Interviewer: The site mixes acidic and basic side chains with patches of leucine and aromatic rings, so a binder has to satisfy charges while covering greasy surface. The target is a MarR family DNA-binding transcriptional regulator from Balneolaceae, and the binder is an antibody Fv.

The target sequence is: MSTATATATDQNIWQELRDNICETEVWLRTTLKDFLEEYGITQQQFNILRILRDANNEPMSTKEIKAKMIDKNSDASRLVDRLVDKELVRKRQSPEDGRLIQVFINYEGIKLLAKIDDKLHELDDQFELLSEDEAEQLNALLEKVRV

The starting heavy and light chains are: VH: EVQLVESGGGLIQPGGSLRLSCVVSGFSISDKGMSWIRQAPGKGLEWVSVISFFGNTYYADSVKGRFTISRDSSQNTLYLQMNSLRAEDTAVYYCARGYFYLSAWGQGTLVTVSS VL: DIQMTQSPSPLSASVGDRVTITCQASQDIFQFLNWYQQKPGKAPKLLIHDSSTLAAGVPSRFSGSGSGTDFTFTISSLQPEDIATYYCQQSDVYPYTFGGGTKVEIK

Predicted structure:
Amino acid sequence: MSTATATATDQNIWQELRDNICETEVWLRTTLKDFLEEYGITQQQFNILRILRDANNEPMSTKEIKAKMIDKNSDASRLVDRLVDKELVRKRQSPEDGRLIQVFINYEGIKLLAKIDDKLHELDDQFELLSEDEAEQLNALLEKVRV
Amino acid sequence: EVQLVESGGGLIQPGGSLRLSCVVSGFSISDKGMSWIRQAPGKGLEWVSVISFFGNTYYADSVKGRFTISRDSSQNTLYLQMNSLRAEDTAVYYCARGYFYLSAWGQGTLVTVSS
Amino acid sequence: DIQMTQSPSPLSASVGDRVTITCQASQDIFQFLNWYQQKPGKAPKLLIHDSSTLAAGVPSRFSGSGSGTDFTFTISSLQPEDIATYYCQQSDVYPYTFGGGTKVEIK
């Protein structure tokens, strides 16, 4: 009764699960990248803007920004410089230590995040093919395997 | 080489309209914020308007509601639509590359508003 | 609007002199201040941005300093080609207002 699709590779159910999670992650990452292209920023730049906004407009060093990034291999200083070039963030010298450079989100960055947030729910449309019960179960199952 | 060339200035009566153009080369107009600065004869520099990298527009109070900044990326051109012109709008109008600081300037176009 | 006050205006100096122009903001603008040079009949040219960062191709005799409300622009040794009007501009809060200018003349 089975179709001749996923079993052609002789993978067991646990390998199929791993492959499906990986394919779903690639799909989601690509979907977010394509969505953000319309707004002229990369996912890493978007993440930095959100980190800076979540700091409640407090300035942050590039070291502090890097510590909050998911991708620890990123060059936070270069990413910040690209955001400065796009007029979304500014740098200043720390008043406490003039050798330290502080980064903060400016008005243009806050406006861009607001536009993105207004439409960010469109990324959820594919997940809304699931019922709320199915989404809750999937979240619980995904958390279970990461223990 | 970066170049900015303004055009569209001239003599106009009060209440009239004029559209200034600034054709840029050496960079894409959509890659930077772009500004208009004016200078009345014998006077200092006055900030007029900016269009940001992402297309947000800001205006000096003296021109808000009368002037509109815009850009056309396909023609690499910045515009300033000036409506309801007044004598105090008489100035040389410069376009400039930048938002927070103005890294390159055109040579300006003269707008004279007089009866 | 943030008021920008330049002094002196005008300024007379001899070739070779150290020239200092000050700019005062009506409120804290951090380091967000730029300096421009305008020669007679020409468009302005950016010399310094963000208080002390020299623009590309600008001679090292030009310098800037300051933060908060008080800013200084210095020409270490005045040259004949430096005769111009100098403007400061704040870039913290729009409108990004200019100072009234300082005309530098030869004695």

How should we read your answers?

Designer: Every structure and binding change here is a computational prediction, not an observation. Numbering runs sequentially along each chain, without an antibody scheme. Binder residues are marked heavy or light, and all others belong to the target. The reference is the best design so far.

Interviewer: Light Tyr94, in CDR-L3, makes no consistent contact with the target. Will light Tyr94Leu let the binder engage more strongly?

Designer: Yes, more strongly, by prediction, and it becomes the reference. The leucine makes no consistent contact either, so the contacts don't explain the gain.

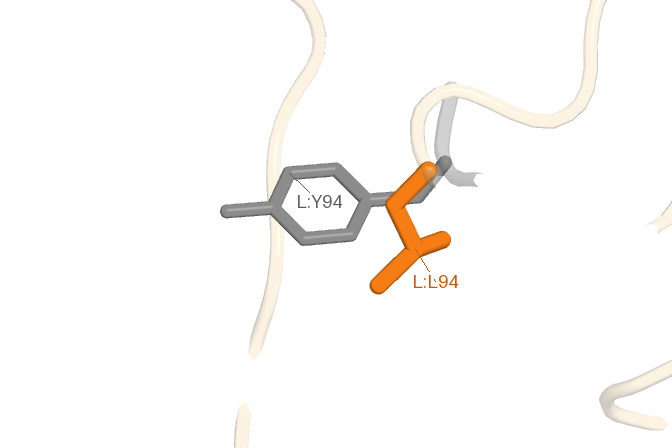
Light Tyr94Leu has no target residue close enough to draw; close-ups show old side chains in gray, new ones in orange and target residues in blue. In every panel, a dashed line is a polar contact in that particular model; only those that persist from model to model count as bonds in the text.

Interviewer: Heavy Tyr99, in CDR-H3, lies against Glu87 and Glu108 and hydrogen-bonds to Glu108. Does the heavy Tyr99Met variant hold on as well?

Designer: No, it is predicted to hold on far less well. Methionine touches Glu108 and makes a backbone hydrogen bond to Glu87, but has no hydroxyl to offer. Heavy Phe53 also loses Glu87, and heavy Phe54 loses Lys86. In these surroundings, the new contacts apparently don't cover the losses.

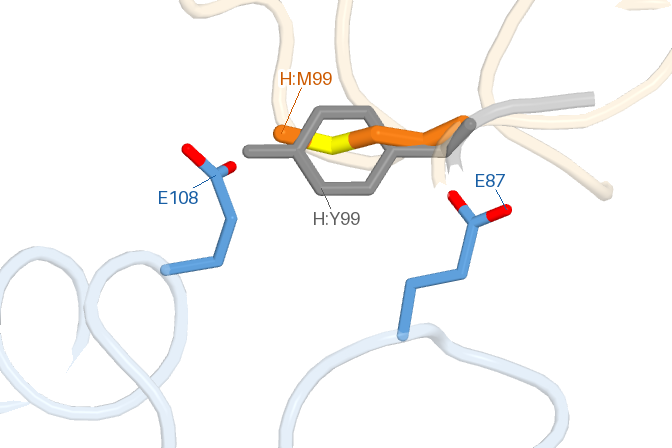
Heavy Tyr99Met is shown with target Glu87 and Glu108.

Interviewer: Light Phe32, in CDR-L1, rests against Arg90, Arg92 and Phe104. If the reference acquires light Phe32Leu, which way does binding move?

Designer: Downward, the model predicts. Leucine keeps only Arg90, although light Gln31 picks up contacts from Lys91 to Gln93. A flat ring probably spans the arginines and Phe104 better than a branched chain does.

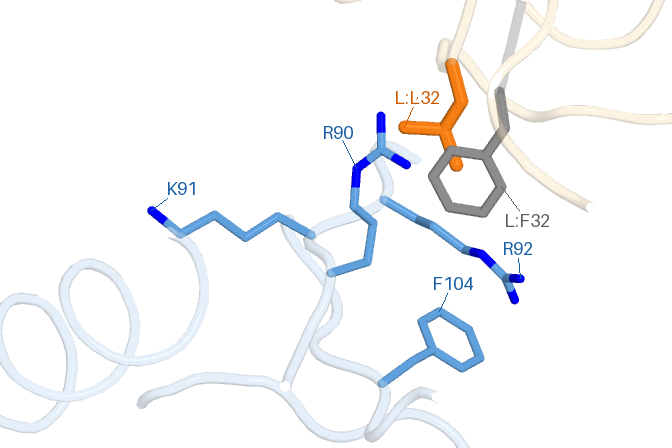
Light Phe32Leu is shown with target Arg90, Lys91, Arg92 and Phe104.

Interviewer: Consider heavy Phe53Pro + heavy Tyr58Asp + heavy Phe100Ser + light Asp92Asn. In that order, the old residues touch Lys86 and Glu87, Tyr107 and Glu108, Glu87 and Arg90, and, just faintly, Arg90. How does this design rank?

Designer: Far below the reference in predicted binding, with no reliable placement on the target. Stripping several aromatic rings may remove too much contact surface, but no single substitution can be blamed.

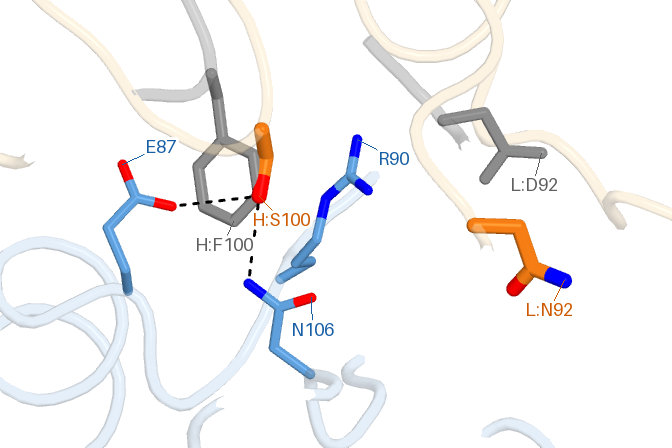
Heavy Phe100Ser + light Asp92Asn are shown with target Glu87, Arg90 and Asn106.

Interviewer: Heavy Phe54, in CDR-H2, covers Lys86, Leu88 and Leu112, and heavy Tyr99 meets both glutamates. Light Phe30 leans on Arg92, while light Tyr96 has no regular partner. Is heavy Phe54Val + heavy Tyr99Lys + light Phe30Asp + light Tyr96Phe worse at binding?

Designer: Yes, it is predicted to be worse. The lysine forms a salt bridge with Glu108 and the aspartate with Arg92, but valine reaches only Leu112, and the new phenylalanine finds no partner. Lost nonpolar coverage may outweigh the charge pairs, though the effects can't be separated.

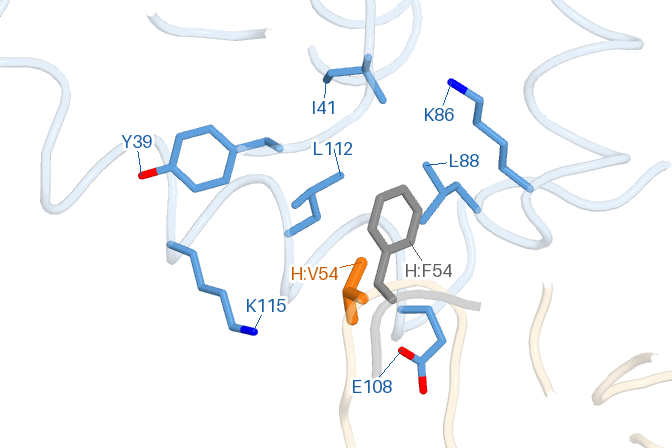
Heavy Phe54Val is shown with target residues including Lys86, Leu88 and Leu112.

Interviewer: Heavy Gly33 and heavy Phe53 make backbone hydrogen bonds to Glu87, heavy Phe100 touches Glu87 and Arg90, and light Phe30 touches Arg92. Does heavy Gly33Tyr + heavy Phe53Glu + heavy Phe100Asp + light Phe30Trp retain, exceed or fall short of the reference's binding?

Designer: It falls far short in the prediction, and the model can't settle on a complex. Added acids and bulk around Glu87 could plausibly cause both repulsion and crowding.

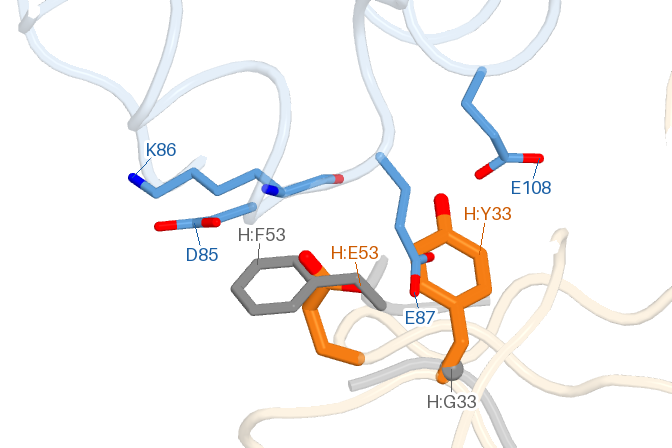
Heavy Phe53Glu + heavy Gly33Tyr, laid onto the earlier design's pose, are shown with target Asp85, Lys86, Glu87 and Glu108.

Interviewer: Heavy Asn56, in CDR-H2, sits against Glu108 and hydrogen-bonds to it. Will heavy Asn56Ser strengthen engagement?

Designer: No, the expected binding is far weaker. Serine hydrogen-bonds to both Glu108 and Lys111 but no longer nestles against Glu108. That lost fit may matter with these neighbours, though the contacts hardly explain so large a drop.

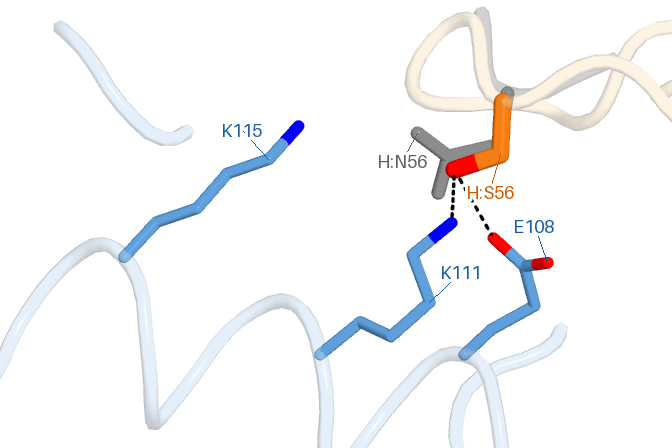
Heavy Asn56Ser is shown with target Glu108, Lys111 and Lys115.

Interviewer: Back to heavy Phe54, over Lys86, Leu88 and Leu112. Does heavy Phe54Ile hold on as well as the reference?

Designer: Yes, about as well, by prediction, and the reference stays. Isoleucine touches Lys111 and Leu112, while heavy Phe53 gives up Glu87 and takes over Leu88. The loop seems able to share out the nonpolar coverage differently.

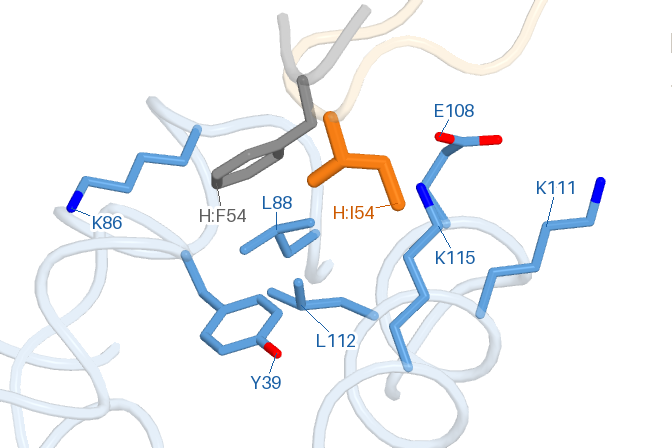
Heavy Phe54Ile is shown with target residues including Leu88, Lys111 and Leu112.

Interviewer: Light Phe30, in CDR-L1, lies along Arg92. Where would light Phe30Asp alone move binding?

Designer: Downward, most likely. The modelled aspartate forms a salt bridge with Arg92, but charges must shed water to pair, and here that may return less than the ring's contact does.

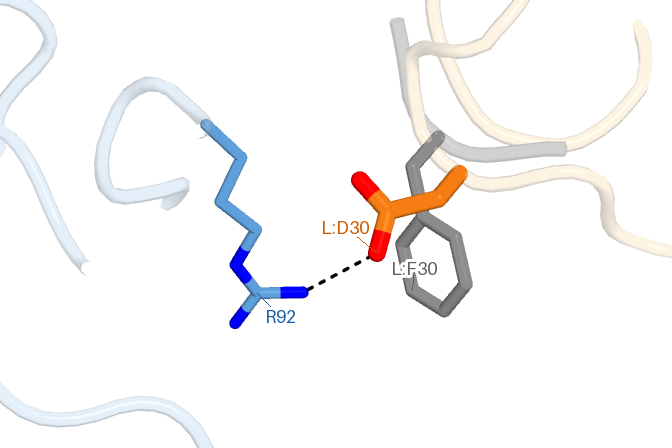
Light Phe30Asp is shown with target Arg92.

Interviewer: Heavy Tyr99 and heavy Phe100 together cover Glu87, Arg90 and Glu108. Light Phe32 touches Arg90, Arg92 and Phe104, and light Ser91 hydrogen-bonds to Arg90. Where does heavy Tyr99Pro + heavy Phe100Lys + light Phe32Asn + light Ser91His rank?

Designer: Far below the reference, the model says, and without a trustworthy binding mode. Much of the support around Arg90 changes at once, and proline may distort CDR-H3, but the individual costs are unknown.

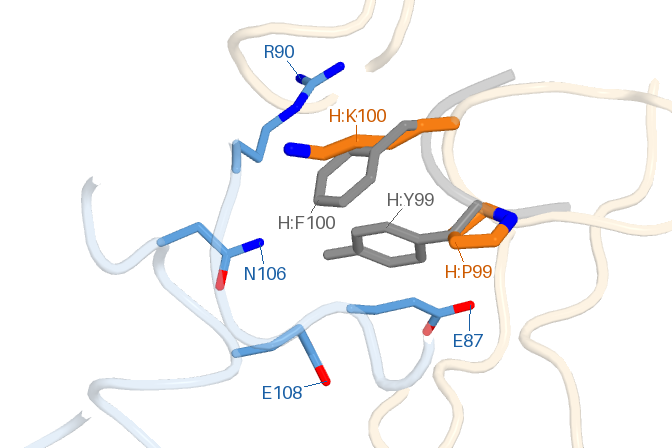
Heavy Phe100Lys + heavy Tyr99Pro, laid onto the earlier design's pose, are shown with target Glu87, Arg90, Asn106 and Glu108.

Interviewer: Heavy Gly33 bonds to Glu87 through backbone, heavy Ser52 and heavy Tyr58 hydrogen-bond to Glu108, and light Asp92 grazes Arg90. Is heavy Gly33Asp + heavy Ser52Ala + heavy Tyr58His + light Asp92Thr a worse binder?

Designer: Yes, far worse by prediction, and no dependable complex emerges. The design removes hydroxyls that serve Glu108 and brings an acid near Glu87, either of which could contribute.

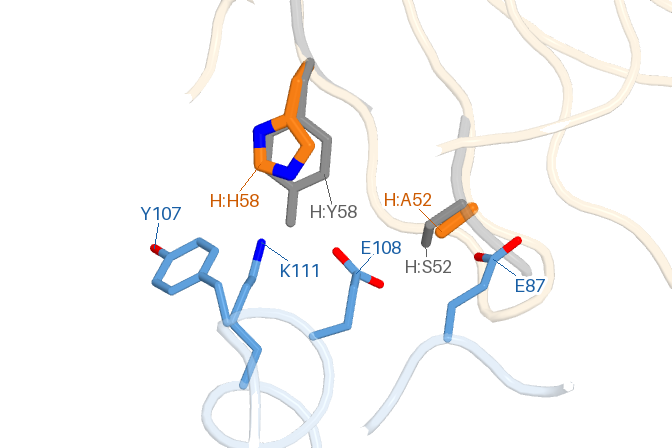
Heavy Tyr58His + heavy Ser52Ala, laid onto the earlier design's pose, are shown with target Glu87, Tyr107, Glu108 and Lys111.

Interviewer: Heavy Asp31 brushes Asp85, heavy Asn56 bonds to Glu108, light Phe30 meets Arg92, and light Ser91 bonds to Arg90. Does heavy Asp31Ser + heavy Asn56Arg + light Phe30Thr + light Ser91Arg exceed, retain or fall short of the reference's binding?

Designer: Its computed binding falls far short, and the antibody sits differently. Heavy Arg56 pairs with Glu64 and touches Leu100, while the other new residues have no lasting contacts. Long cations may not fit the original arrangement, particularly beside Arg90.

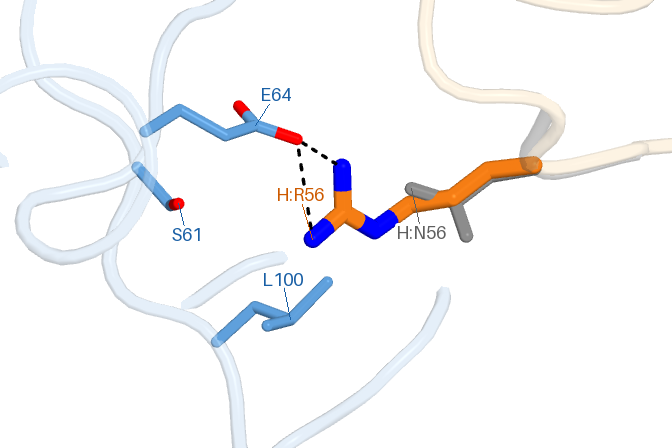
Heavy Asn56Arg, with the old binder laid onto the new pose, is shown with target Ser61, Glu64 and Leu100.

Interviewer: Take heavy Asn56 again, with its hydrogen bond to Glu108. Will heavy Asn56Asp engage the target more strongly?

Designer: No, less strongly, according to the model. Aspartate makes salt bridges with Lys111 and Lys115 but puts a negative charge close to Glu108. Repulsion in place of a hydrogen bond probably outweighs those pairs.

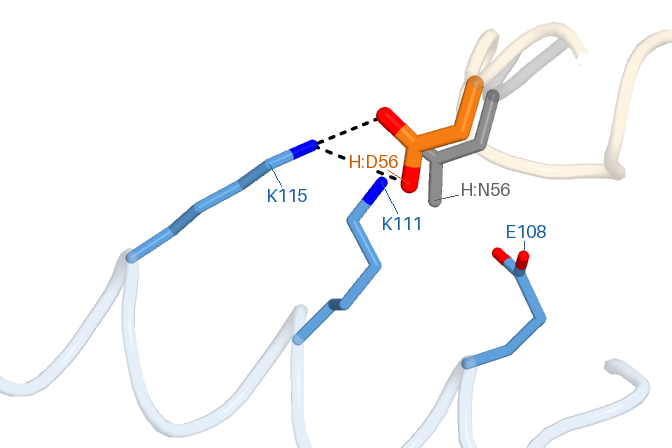
Heavy Asn56Asp is shown with target Glu108, Lys111 and Lys115.

Interviewer: Now consider heavy Phe54Ile + heavy Asn56Ser + heavy Tyr99Met + light Phe30Asp. In order, the old residues contact the patch around Leu88 and Leu112, Glu108, both glutamates, and Arg92. Does this design hold on as well?

Designer: Yes, and even better, by prediction, so it becomes the reference, still carrying light Leu94. Heavy Ile54 touches Glu108, Lys111 and Leu112, and heavy Ser56 hydrogen-bonds to Glu108. Heavy Met99 reaches Tyr107 and Glu108, with a backbone hydrogen bond to Glu87, and light Asp30 pairs with Arg92. Heavy Phe53 trades Glu87 for Gly40 and Leu88.

Alone, each substitution is neutral or harmful. Together, the smaller side chains may let the loops settle into a fit that none allows separately, so no one of them earns the credit.

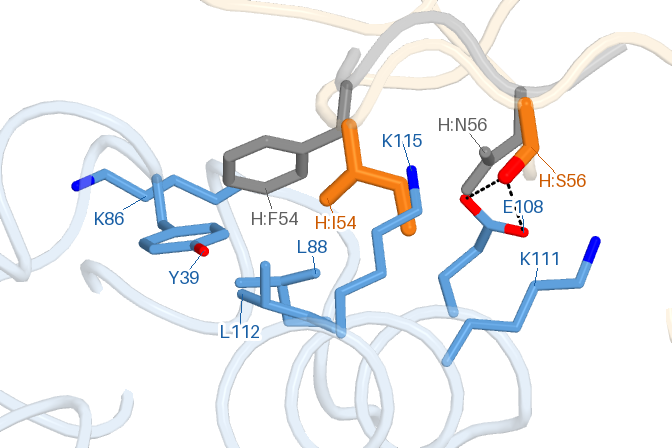
Heavy Phe54Ile + heavy Asn56Ser are shown with target residues including Glu108, Lys111 and Leu112.

Interviewer: In this reference, heavy Ser52 bonds to Glu108, and heavy Phe53 covers Gly40, Lys86 and Leu88. Heavy Phe100 touches Glu87, Arg90, Asn106 and Tyr107, and light Leu94 now meets Tyr107. Which way does heavy Ser52Arg + heavy Phe53Leu + heavy Phe100Trp + light Leu94Ile move binding?

Designer: Sharply downward, in the prediction, leaving the placement uncertain. Arginine and tryptophan may overfill closely fitted positions, though neither is isolated here.

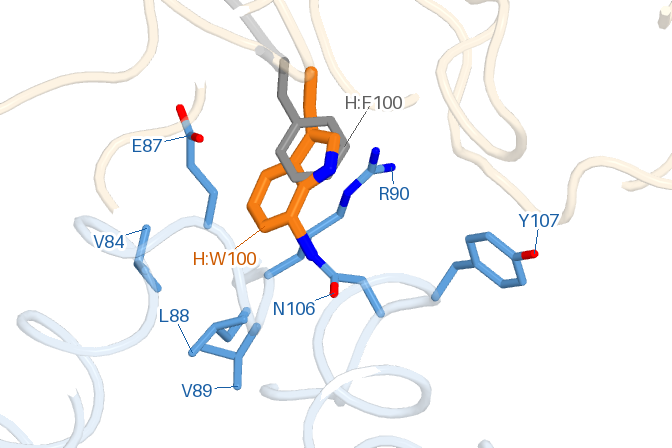
Heavy Phe100Trp is shown with target residues including Glu87, Arg90, Asn106 and Tyr107.

Interviewer: Heavy Lys32 hydrogen-bonds to the Asp85 backbone and heavy Ser52 to Glu108. Light Asp30 and light Asp50 form salt bridges with Arg92 and Arg90, respectively. How does heavy Lys32Leu + heavy Ser52Asn + light Asp30Gln + light Asp50Trp rank?

Designer: Far below the reference in modelled binding, with no convincing complex. Both arginines lose their acidic partners, a plausible cost, but the heavy chain substitutions could matter too.

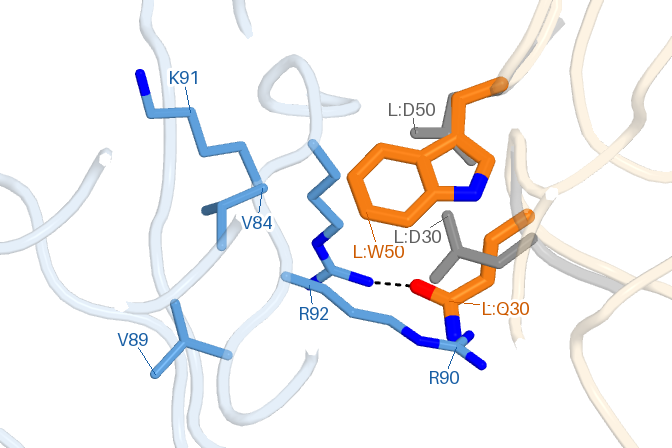
Light Asp50Trp + light Asp30Gln are shown with target residues including Arg90, Lys91 and Arg92.

Interviewer: Light Asp50, in CDR-L2, pairs with Arg90. Is light Asp50Trp by itself worse at binding?

Designer: Yes, it is predicted to be far worse. Tryptophan lies against Val84 and Arg90, but the salt bridge is gone, and heavy Phe100 loses Tyr107. Arg90 seems to need a countercharge here more than another ring.

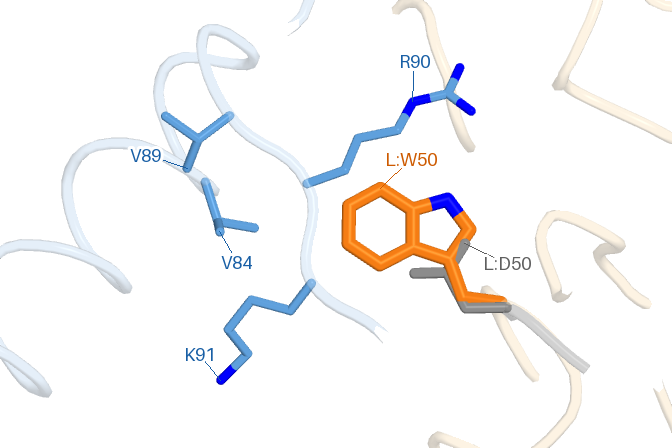
Light Asp50Trp is shown with target Val84, Val89, Arg90 and Lys91.

Interviewer: Which design comes out best overall?

Designer: The one carrying heavy Phe54Ile + heavy Asn56Ser + heavy Tyr99Met + light Phe30Asp + light Tyr94Leu. Its predicted binding is far better than the start's, and its interface is modelled with confidence.

Its sequences are: VH: EVQLVESGGGLIQPGGSLRLSCVVSGFSISDKGMSWIRQAPGKGLEWVSVISFIGSTYYADSVKGRFTISRDSSQNTLYLQMNSLRAEDTAVYYCARGMFYLSAWGQGTLVTVSS VL: DIQMTQSPSPLSASVGDRVTITCQASQDIDQFLNWYQQKPGKAPKLLIHDSSTLAAGVPSRFSGSGSGTDFTFTISSLQPEDIATYYCQQSDVLPYTFGGGTKVEIK

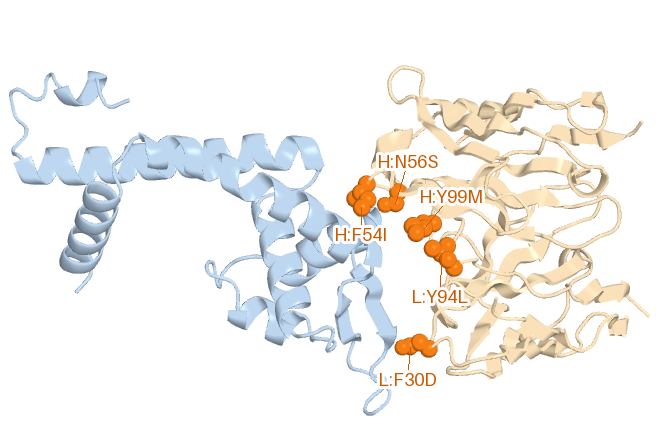
The whole final complex is shown with the target in pale blue, the binder in pale orange and side chains that differ from the start as orange spheres.

Interviewer: What does this target want from a binder?

Designer: The predictions favor surrounding Arg90 with an acid at light 50, a small hydrogen-bonding residue at light 91, and aromatic rings at light 32 and heavy 100. Glu108 takes neutral donors at heavy 52, 56 and 58, while Glu87 takes backbone hydrogen bonds at heavy 33 and 99. Nonpolar side chains at heavy 53 and 54 cover Leu88 and Leu112, and heavy Tyr58, heavy Met99 and light Leu94 gather around Tyr107.

They disfavor an acid beside Glu108, a leucine at light 32 and a bulky ring replacing light Asp50. Designs that strip several aromatics or crowd the small positions also fare poorly. A new salt bridge is no guarantee of a gain, and heavy Ser56, heavy Met99 and light Asp30 are favored only as a set with heavy Ile54.